Student: The target is a DUF3718 domain-containing protein from Alteromonadales: MYLEKYMKILNIALASAIIATSYNAAATTYQFIPGNDAPGTKLCVEAVSGDLRGYREKIKEYHLKDKTVANKLECNGENIANFAARYDAMNTAVYINKYRKNRVSITDLAALNAKKKDLKDTVIITIN

The starting design is a 64-residue minibinder: ESELEREVRRKIKEKGATTDKEFDEVFEEIFKKRYPNASEDEDDRSFIKFLLASIKQIIKEQNQ

Modelled complex:
């Protein structure tokens, strides 16, 4: 009993209470609406939706080559790989970009991403 | 608007094409002009057919 009174004051080894606050900015949600039933529009929709399987299936269905599409097809007035990257479909964008004659760096491709400024709602993109 | 789409629309206007058959005739004329030899680059031929099919669908929907 008496010996406990002479013990030195212990430094508190504190397990840090870690409050990990993740400040995830709300990502923009896109809804892609085909502007028409054209085969070119349908392929653009697959690319920008990030549906790589559906994209490759349509390439086969339309008797196309990945290289030809990657270099020549435009979606809403821009190259299809850039279009996919702009709207966050990086999996399809990277796949398509590999077939470009003038391949864009992955960093530059990712930099195309349109940043959400609207805080609440899905941004509707009509594809032509 | 692609160069091909502009050419198709110009030819449609020039000929006064209004029916589906007349559109197909314009498309065949443009396709044959661009690919006069059947054994030429198969990838480019397939891509042009794909584009013409796309343009035809777009024009048909605009005329509704």
């Amino acid at each position: 009993m008496y010996l406990e009174k002479y013990m030195k004051i212990l430094n508190i080894a504190l397990a840090s209470a870690i409050i990990a606050t993740s400040y995830n900015a709300a990502a923009t949600t896109y809804q892609f609406i085909p502007g028409n039933d054209a085969p070119g529009t349908k392929l653009c929709v697959e690319a920008v939706s990030g549906d790589l399987r559906g994209y490759r299936e349509k390439i086969k269905e339309y008797h196309l080559k990945d290289k030809t599409v990657a270099n020549k097809l435009e979606c809403n007035g821009e190259n299809i790989a850039n279009f996919a990257a702009r709207y966050d479909a990086m999996n399809t964008a990277v796949y398509i970009n590999k077939y470009r004659k003038n391949r864009v760096s992955i960093t530059d491709l990712a930099a195309l991403n349109a940043k959400k400024k609207d805080l609440k709602d899905t941004v509707i993109i009509t594809i032509n | 608007e692609s160069e091909l789409e502009r050419e198709v629309r110009r030819k449609i206007k020039e000929k006064g094409a209004t029916t589906d058959k007349e559109f197909d005739e314009v498309f065949e004329e443009i396709f044959k002009k661009r690919y006069p030899n059947a054994s030429e680059d198969e990838d480019d031929r397939s891509f042009i057919k794909f584009l013409l099919a796309s343009i035809k669908q777009i024009i048909k929907e605009q005329n509704q």

Where do they meet?

Tutor: The binder's third helix lies across target residues from Asn36 to Leu43 and from Tyr62 to Leu73, with its two phenylalanines in the middle and polar contacts toward either end. Every structure and binding change here is a computed prediction, not an observation.

Student: The first candidate is S46T/F47K. Binder Ser46 grazes target His63 and Leu64, while Phe47 rests against Thr68, Lys72 and Leu73. True or false: this would boost affinity.

Tutor: False; predicted affinity drops sharply, and no reliable bound arrangement emerges. Trading an aromatic ring for a positive charge beside target Lys72 is a likely cause, though the mutations aren't separated.

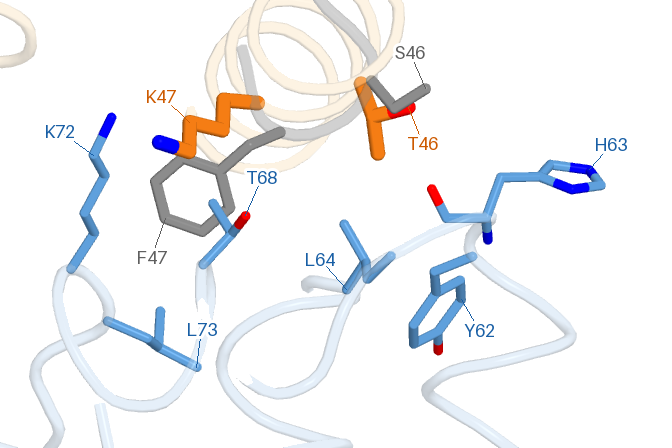
S46T/F47K laid onto the earlier pose near target His63, Leu64, Thr68, Lys72 and Leu73, with old side chains gray, new ones orange and target residues blue. Throughout, dashed lines are the polar contacts of just the one model drawn; a bond that most other predictions lack is treated as absent in the text.

Student: Binder Tyr35, in a loop, has no steady target contact. Does Y35F reduce binding?

Tutor: No, it increases predicted binding and becomes the template. Phe35 makes no steady contact in this model either. Binder Glu61 gains packing against target Asp37, but that hardly explains why removing a hydroxyl helps.

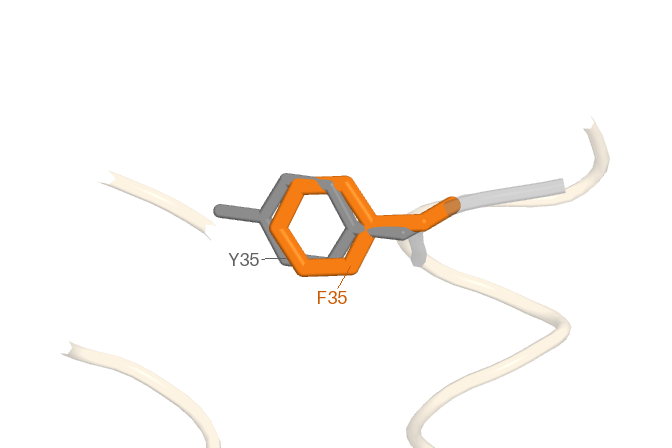
Y35F, with the old binder laid onto the new pose and no target residue close enough to draw.

Student: Binder Ser54 hydrogen-bonds to the backbone of target Gly40. Glu61 touches target Asn36 and Asp37, bonding to the latter's backbone despite their like charges. Would S54Y/E61Q disrupt binding?

Tutor: Yes, predicted binding is badly disrupted, and the placement becomes uncertain. Glutamine should ease the charge repulsion, so I suspect tyrosine is too bulky for serine's spot, but either could contribute.

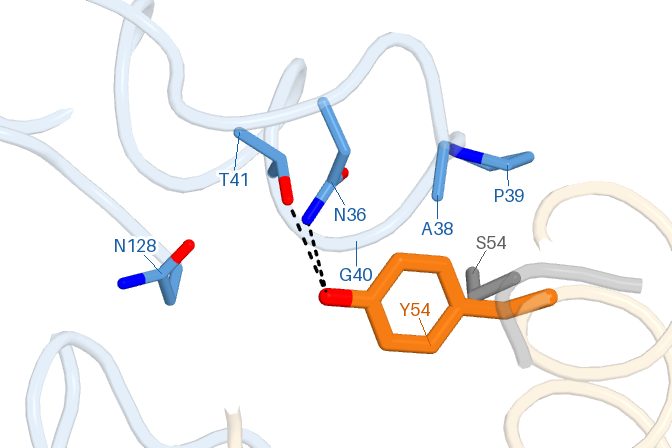
S54Y near target Ala38, Pro39, Gly40 and Thr41.

Student: Would S54E alone, replacing that same partner of Gly40, outcompete the template?

Tutor: No, it is predicted to lose heavily, with no dependable docking. This isolates position 54. A short hydroxyl probably fits against the target backbone where a longer, charged side chain cannot.

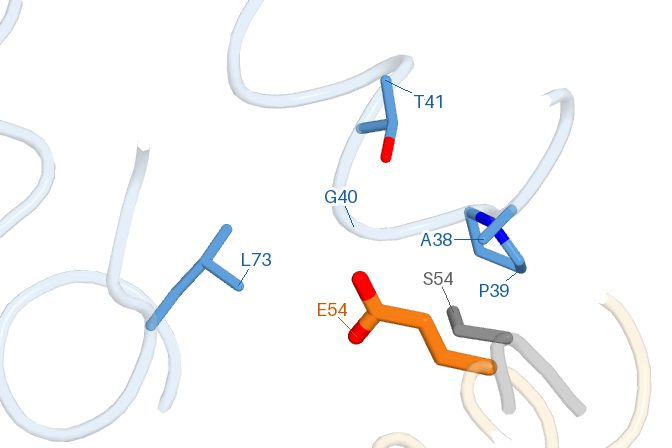
S54E near target Ala38, Pro39, Gly40 and Leu73.

Student: The binder's Glu1 has no consistent partner on the target. True or false: E1M would raise affinity.

Tutor: False; computed affinity stays about level, so the template stands. Met1 finds no partner either, suggesting this side chain matters little here.

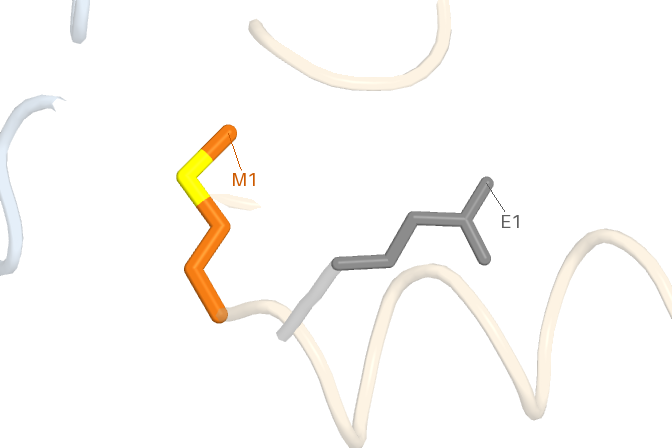
E1M, with the old binder laid onto the new pose and no target residue within drawing range.

Student: Binder Ile48 is on the third helix but makes no lasting target contact. Does I48K reduce binding?

Tutor: No, predicted binding increases, and this becomes the template. Lys48 also stays off the target, but contacts appear elsewhere. Binder Glu1 forms a backbone hydrogen bond with target Asn128, while binder Ser2 packs against target Glu74 and binder Arg34 forms a salt bridge with it. The effect seems indirect, perhaps a shift in how the binder's helices settle.

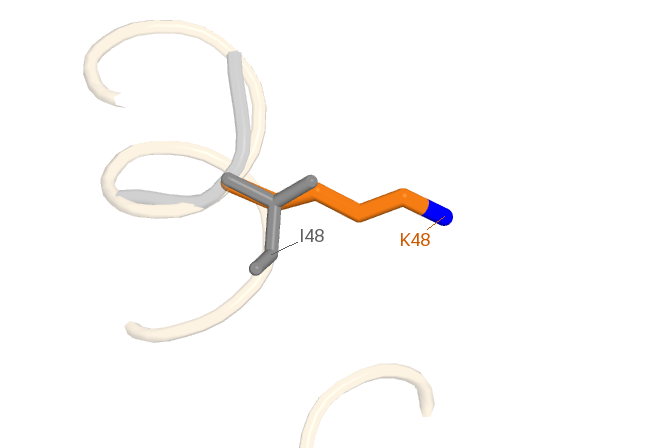
I48K, with no target residue near enough to show.

Student: In this template, binder Phe35 now leans on target Lys72, and Gln57 lies against Asp37 and Ala38. Would F35V/Q57H disrupt binding?

Tutor: Yes, severely, in the prediction. His57 keeps both neighbors, but Val35 loses Lys72. The binder's Arg34 salt bridge goes too, as does some packing by Phe47 and Phe50. New bonds from binder Glu1 to target Glu74 and binder Asp43 to target Lys65 don't compensate. Valine may be too short to reach, though histidine could share the blame.

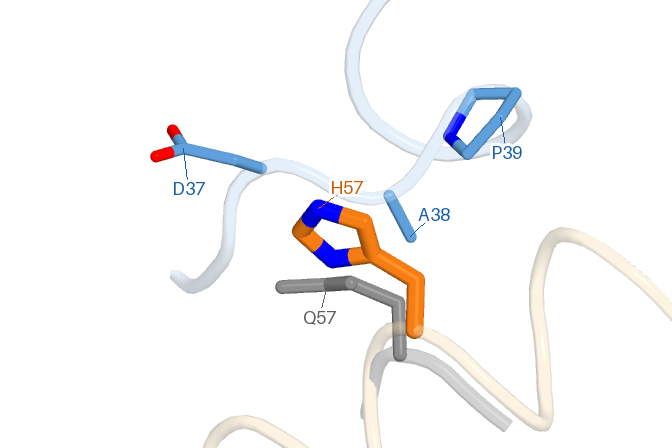
Q57H beside target Asp37, Ala38 and Pro39.

Student: Binder Asp43 packs against target Lys65, and Asp44 forms a salt bridge with Lys72. Would D43V/D44S outcompete the template?

Tutor: No, it is expected to lose by a wide margin, and the model cannot place it convincingly. Removing two negative charges facing lysines plausibly costs electrostatic attraction.

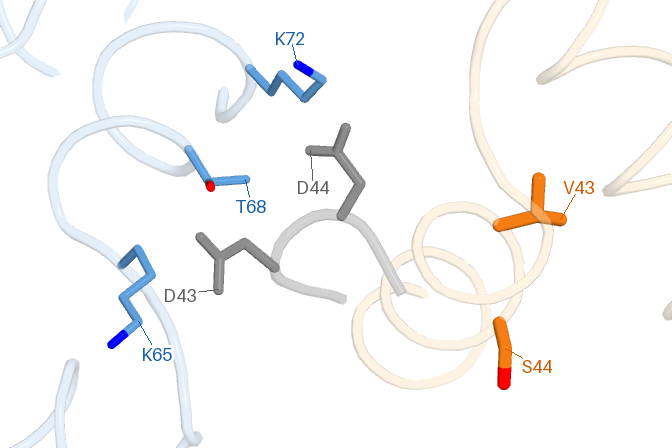
D43V/D44S laid onto the earlier pose near target Lys65, Thr68 and Lys72.

Student: D43G/F50V changes that neighbor of Lys65 along with binder Phe50, which nestles among target Pro39, Gly40, Leu43, Tyr62, Leu64 and Leu73. True or false: affinity would rise.

Tutor: False; modelled affinity falls steeply, without a trustworthy complex. Valine probably underfills the hydrophobic patch, while glycine removes a charge and may loosen the helix.

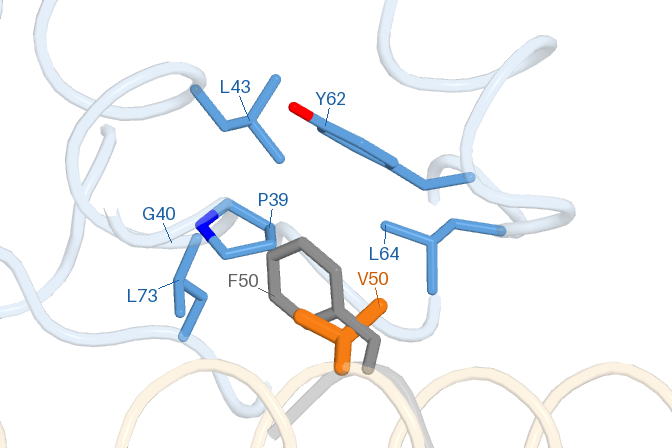
F50V laid onto the earlier pose among target Pro39, Gly40, Leu43, Tyr62, Leu64 and Leu73.

Student: Does S54K, at the serine bonded to target Gly40, reduce binding?

Tutor: Yes, it greatly reduces predicted binding and leaves the pose in doubt. Since both charges fare badly, size or the lost hydroxyl seems more important than the sign of the charge.

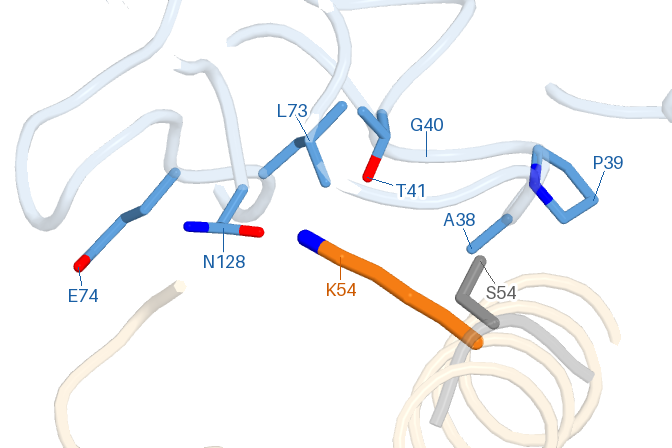
S54K near target Ala38, Pro39, Gly40 and Glu74.

Student: Binder Phe23, on the second helix, has no steady target contact, and Ser46 only brushes target His63 and Leu64. Would F23I/S46I disrupt binding?

Tutor: No, it enhances predicted binding, and both mutations enter the template. Ile46 packs against target His63, while Ile23 stays off the interface. Binder Glu1 and Glu3 gain backbone hydrogen bonds to target Asn76 and Glu74, respectively, although binder Phe50 loses Leu43 and Leu73. A larger nonpolar group at 46 may cover the histidine better, but Ile23 could help through the fold.

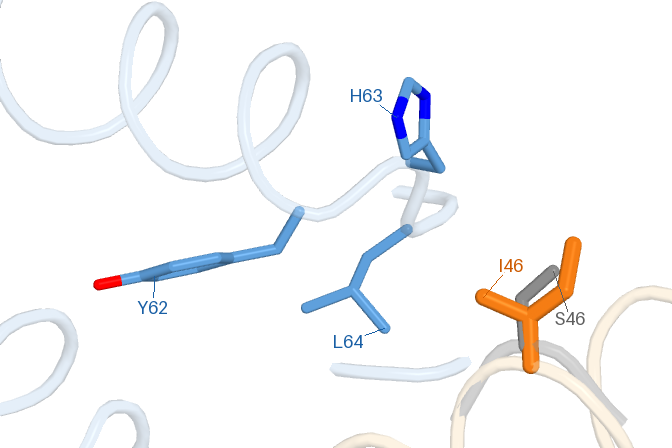
S46I beside target Tyr62, His63 and Leu64.

Student: Binder Asp44 pairs with target Lys72, while Glu61 touches Asn36 and bonds to Asp37's backbone. Would D44K/E61R outcompete the template?

Tutor: No, it is predicted to fall far behind, with no settled binding mode. Arginine might seem suited to target Asp37, but lysine at 44 would turn a salt bridge into repulsion. Their separate effects are unknown.

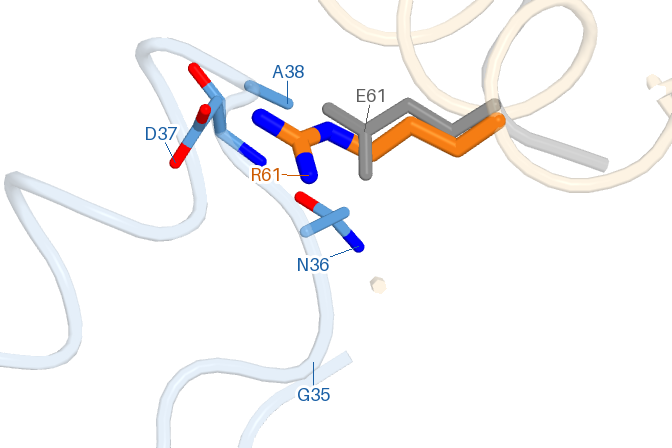
E61R laid onto the earlier pose near target Gly35, Asn36, Asp37 and Ala38.

Student: Binder Ser2 rests on target Glu74. True or false: S2N would boost affinity.

Tutor: False; predicted affinity holds roughly steady, and the template is unchanged. Asn2 hydrogen-bonds to the backbones of target Lys72 and Glu74 and packs against Leu73 and Glu74. Binder Glu1 switches its backbone bond from Asn76 to Glu74. Extra bonds at an exposed chain end may merely replace bonds to water.

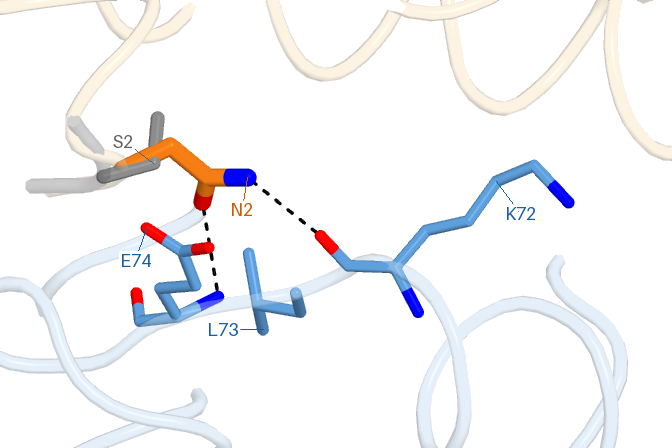
S2N beside target Lys72, Leu73 and Glu74.

Student: D44N/Q57M alters the binder's salt bridge to target Lys72 and its contact with Asp37 and Ala38. Does it reduce binding?

Tutor: Yes, it reduces predicted binding, though less drastically than the other losses. Asn44 only skims target Thr68 and Lys72, and binder Glu1 loses its bond to Asn76. Met57 keeps glutamine's neighbors and adds Pro39, and binder Ile58 reaches target Asn36. The added packing apparently cannot make up for the lost polar bonds.

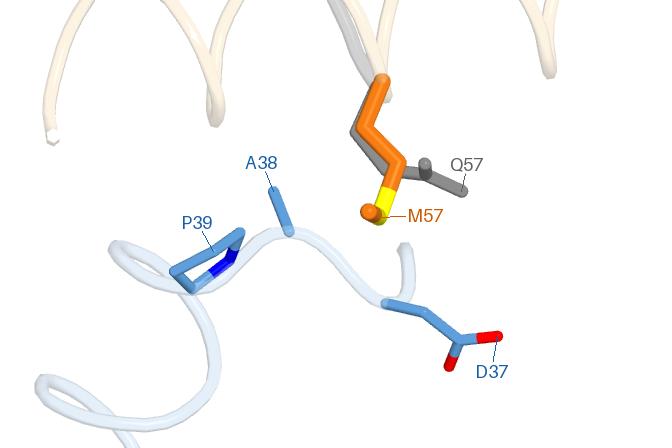
Q57M against target Asp37, Ala38 and Pro39.

Student: Binder Phe50 now sits against target Pro39, Gly40, Tyr62 and Leu64. Would F50E disrupt binding?

Tutor: Yes, predicted binding suffers greatly, and no credible pose remains. This mutation stands alone, so position 50 itself matters. Burying a carboxylate in a largely nonpolar patch would be costly.

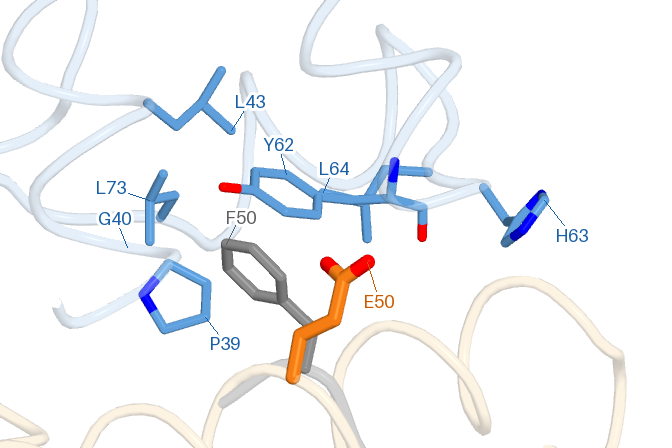
F50E laid onto the earlier pose near target Pro39, Gly40, Tyr62 and Leu64.

Student: R6A/F50M changes the same ring, plus binder Arg6, which skims target Asn76 and Gly77. Would it outcompete the template?

Tutor: No, it is expected to lose badly. Ala6 has no steady contact, and Met50 keeps Pro39 and Leu64 but loses Gly40 and Tyr62. Minor packing gains elsewhere don't rescue it. Hydrophobicity alone may be insufficient without the broad ring, although losing Arg6 could also count.

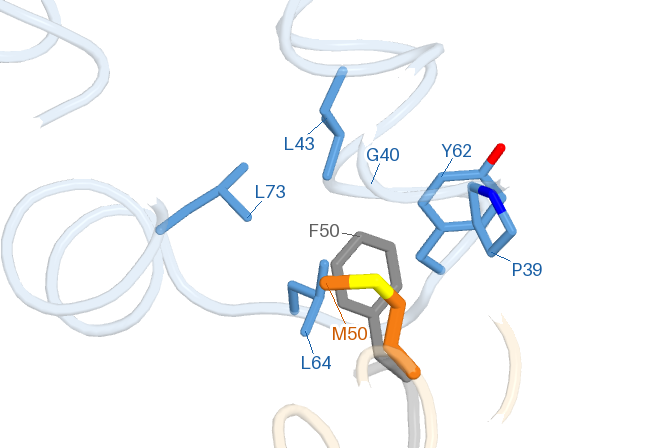
F50M among target Pro39, Gly40, Tyr62 and Leu64.

Student: In the current template, binder Ser54 still bonds to target Gly40. True or false: S54K would boost affinity in this setting.

Tutor: False; predicted affinity again drops sharply. Lys54 packs against target Ala38 but lacks the Gly40 bond. Binder Ile58 gains Asn36, yet Ile46 loses His63, and Glu1 and Glu3 lose their bonds to Asn76 and Glu74. The long side chain probably pushes the binder out of position.

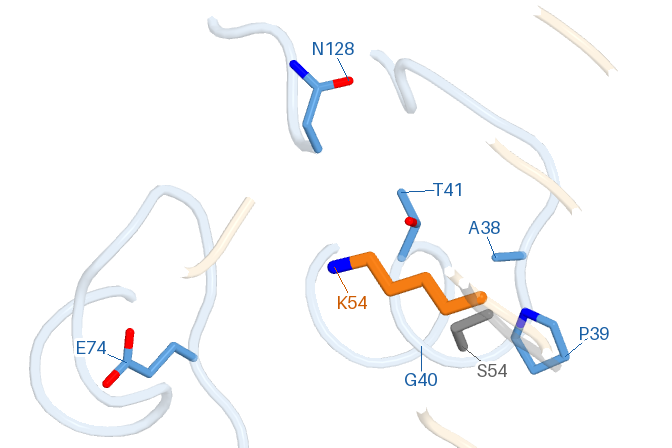
S54K near target Ala38, Pro39, Gly40 and Thr41.

Student: Which design is best overall?

Tutor: The one carrying F23I/Y35F/S46I/I48K, with a confidently modelled interface and far better predicted binding than the start: ESELEREVRRKIKEKGATTDKEIDEVFEEIFKKRFPNASEDEDDRIFKKFLLASIKQIIKEQNQ

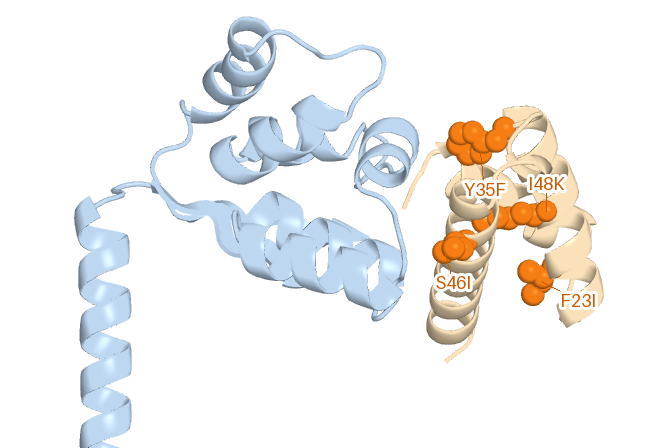
The final complex, with the target pale blue, the binder pale orange and side chains that differ from the start as orange spheres.

Student: So what does this target want from a binder?

Tutor: The predictions most clearly favor two binder residues: an aromatic Phe50 against target Pro39, Gly40, Tyr62 and Leu64, and a small Ser54 bonding to Gly40's backbone. Paired mutations suggest keeping Phe47 against target Leu64, Thr68, Lys72 and Leu73, and acidic Asp43 and Asp44 facing Lys65 and Lys72.

Around that center, the best design sets Ile46 on target His63 and Phe35 on Lys72. Its Gln57, Ile58 and Glu61 cover the target's Asn36 to Ala38 loop, and its N-terminus makes backbone bonds near Glu74. Lys48 helps without touching the target.

The predictions argue against long or charged side chains at 54, an acid or a smaller residue at 50 and, more tentatively, positive charges facing the target's lysines.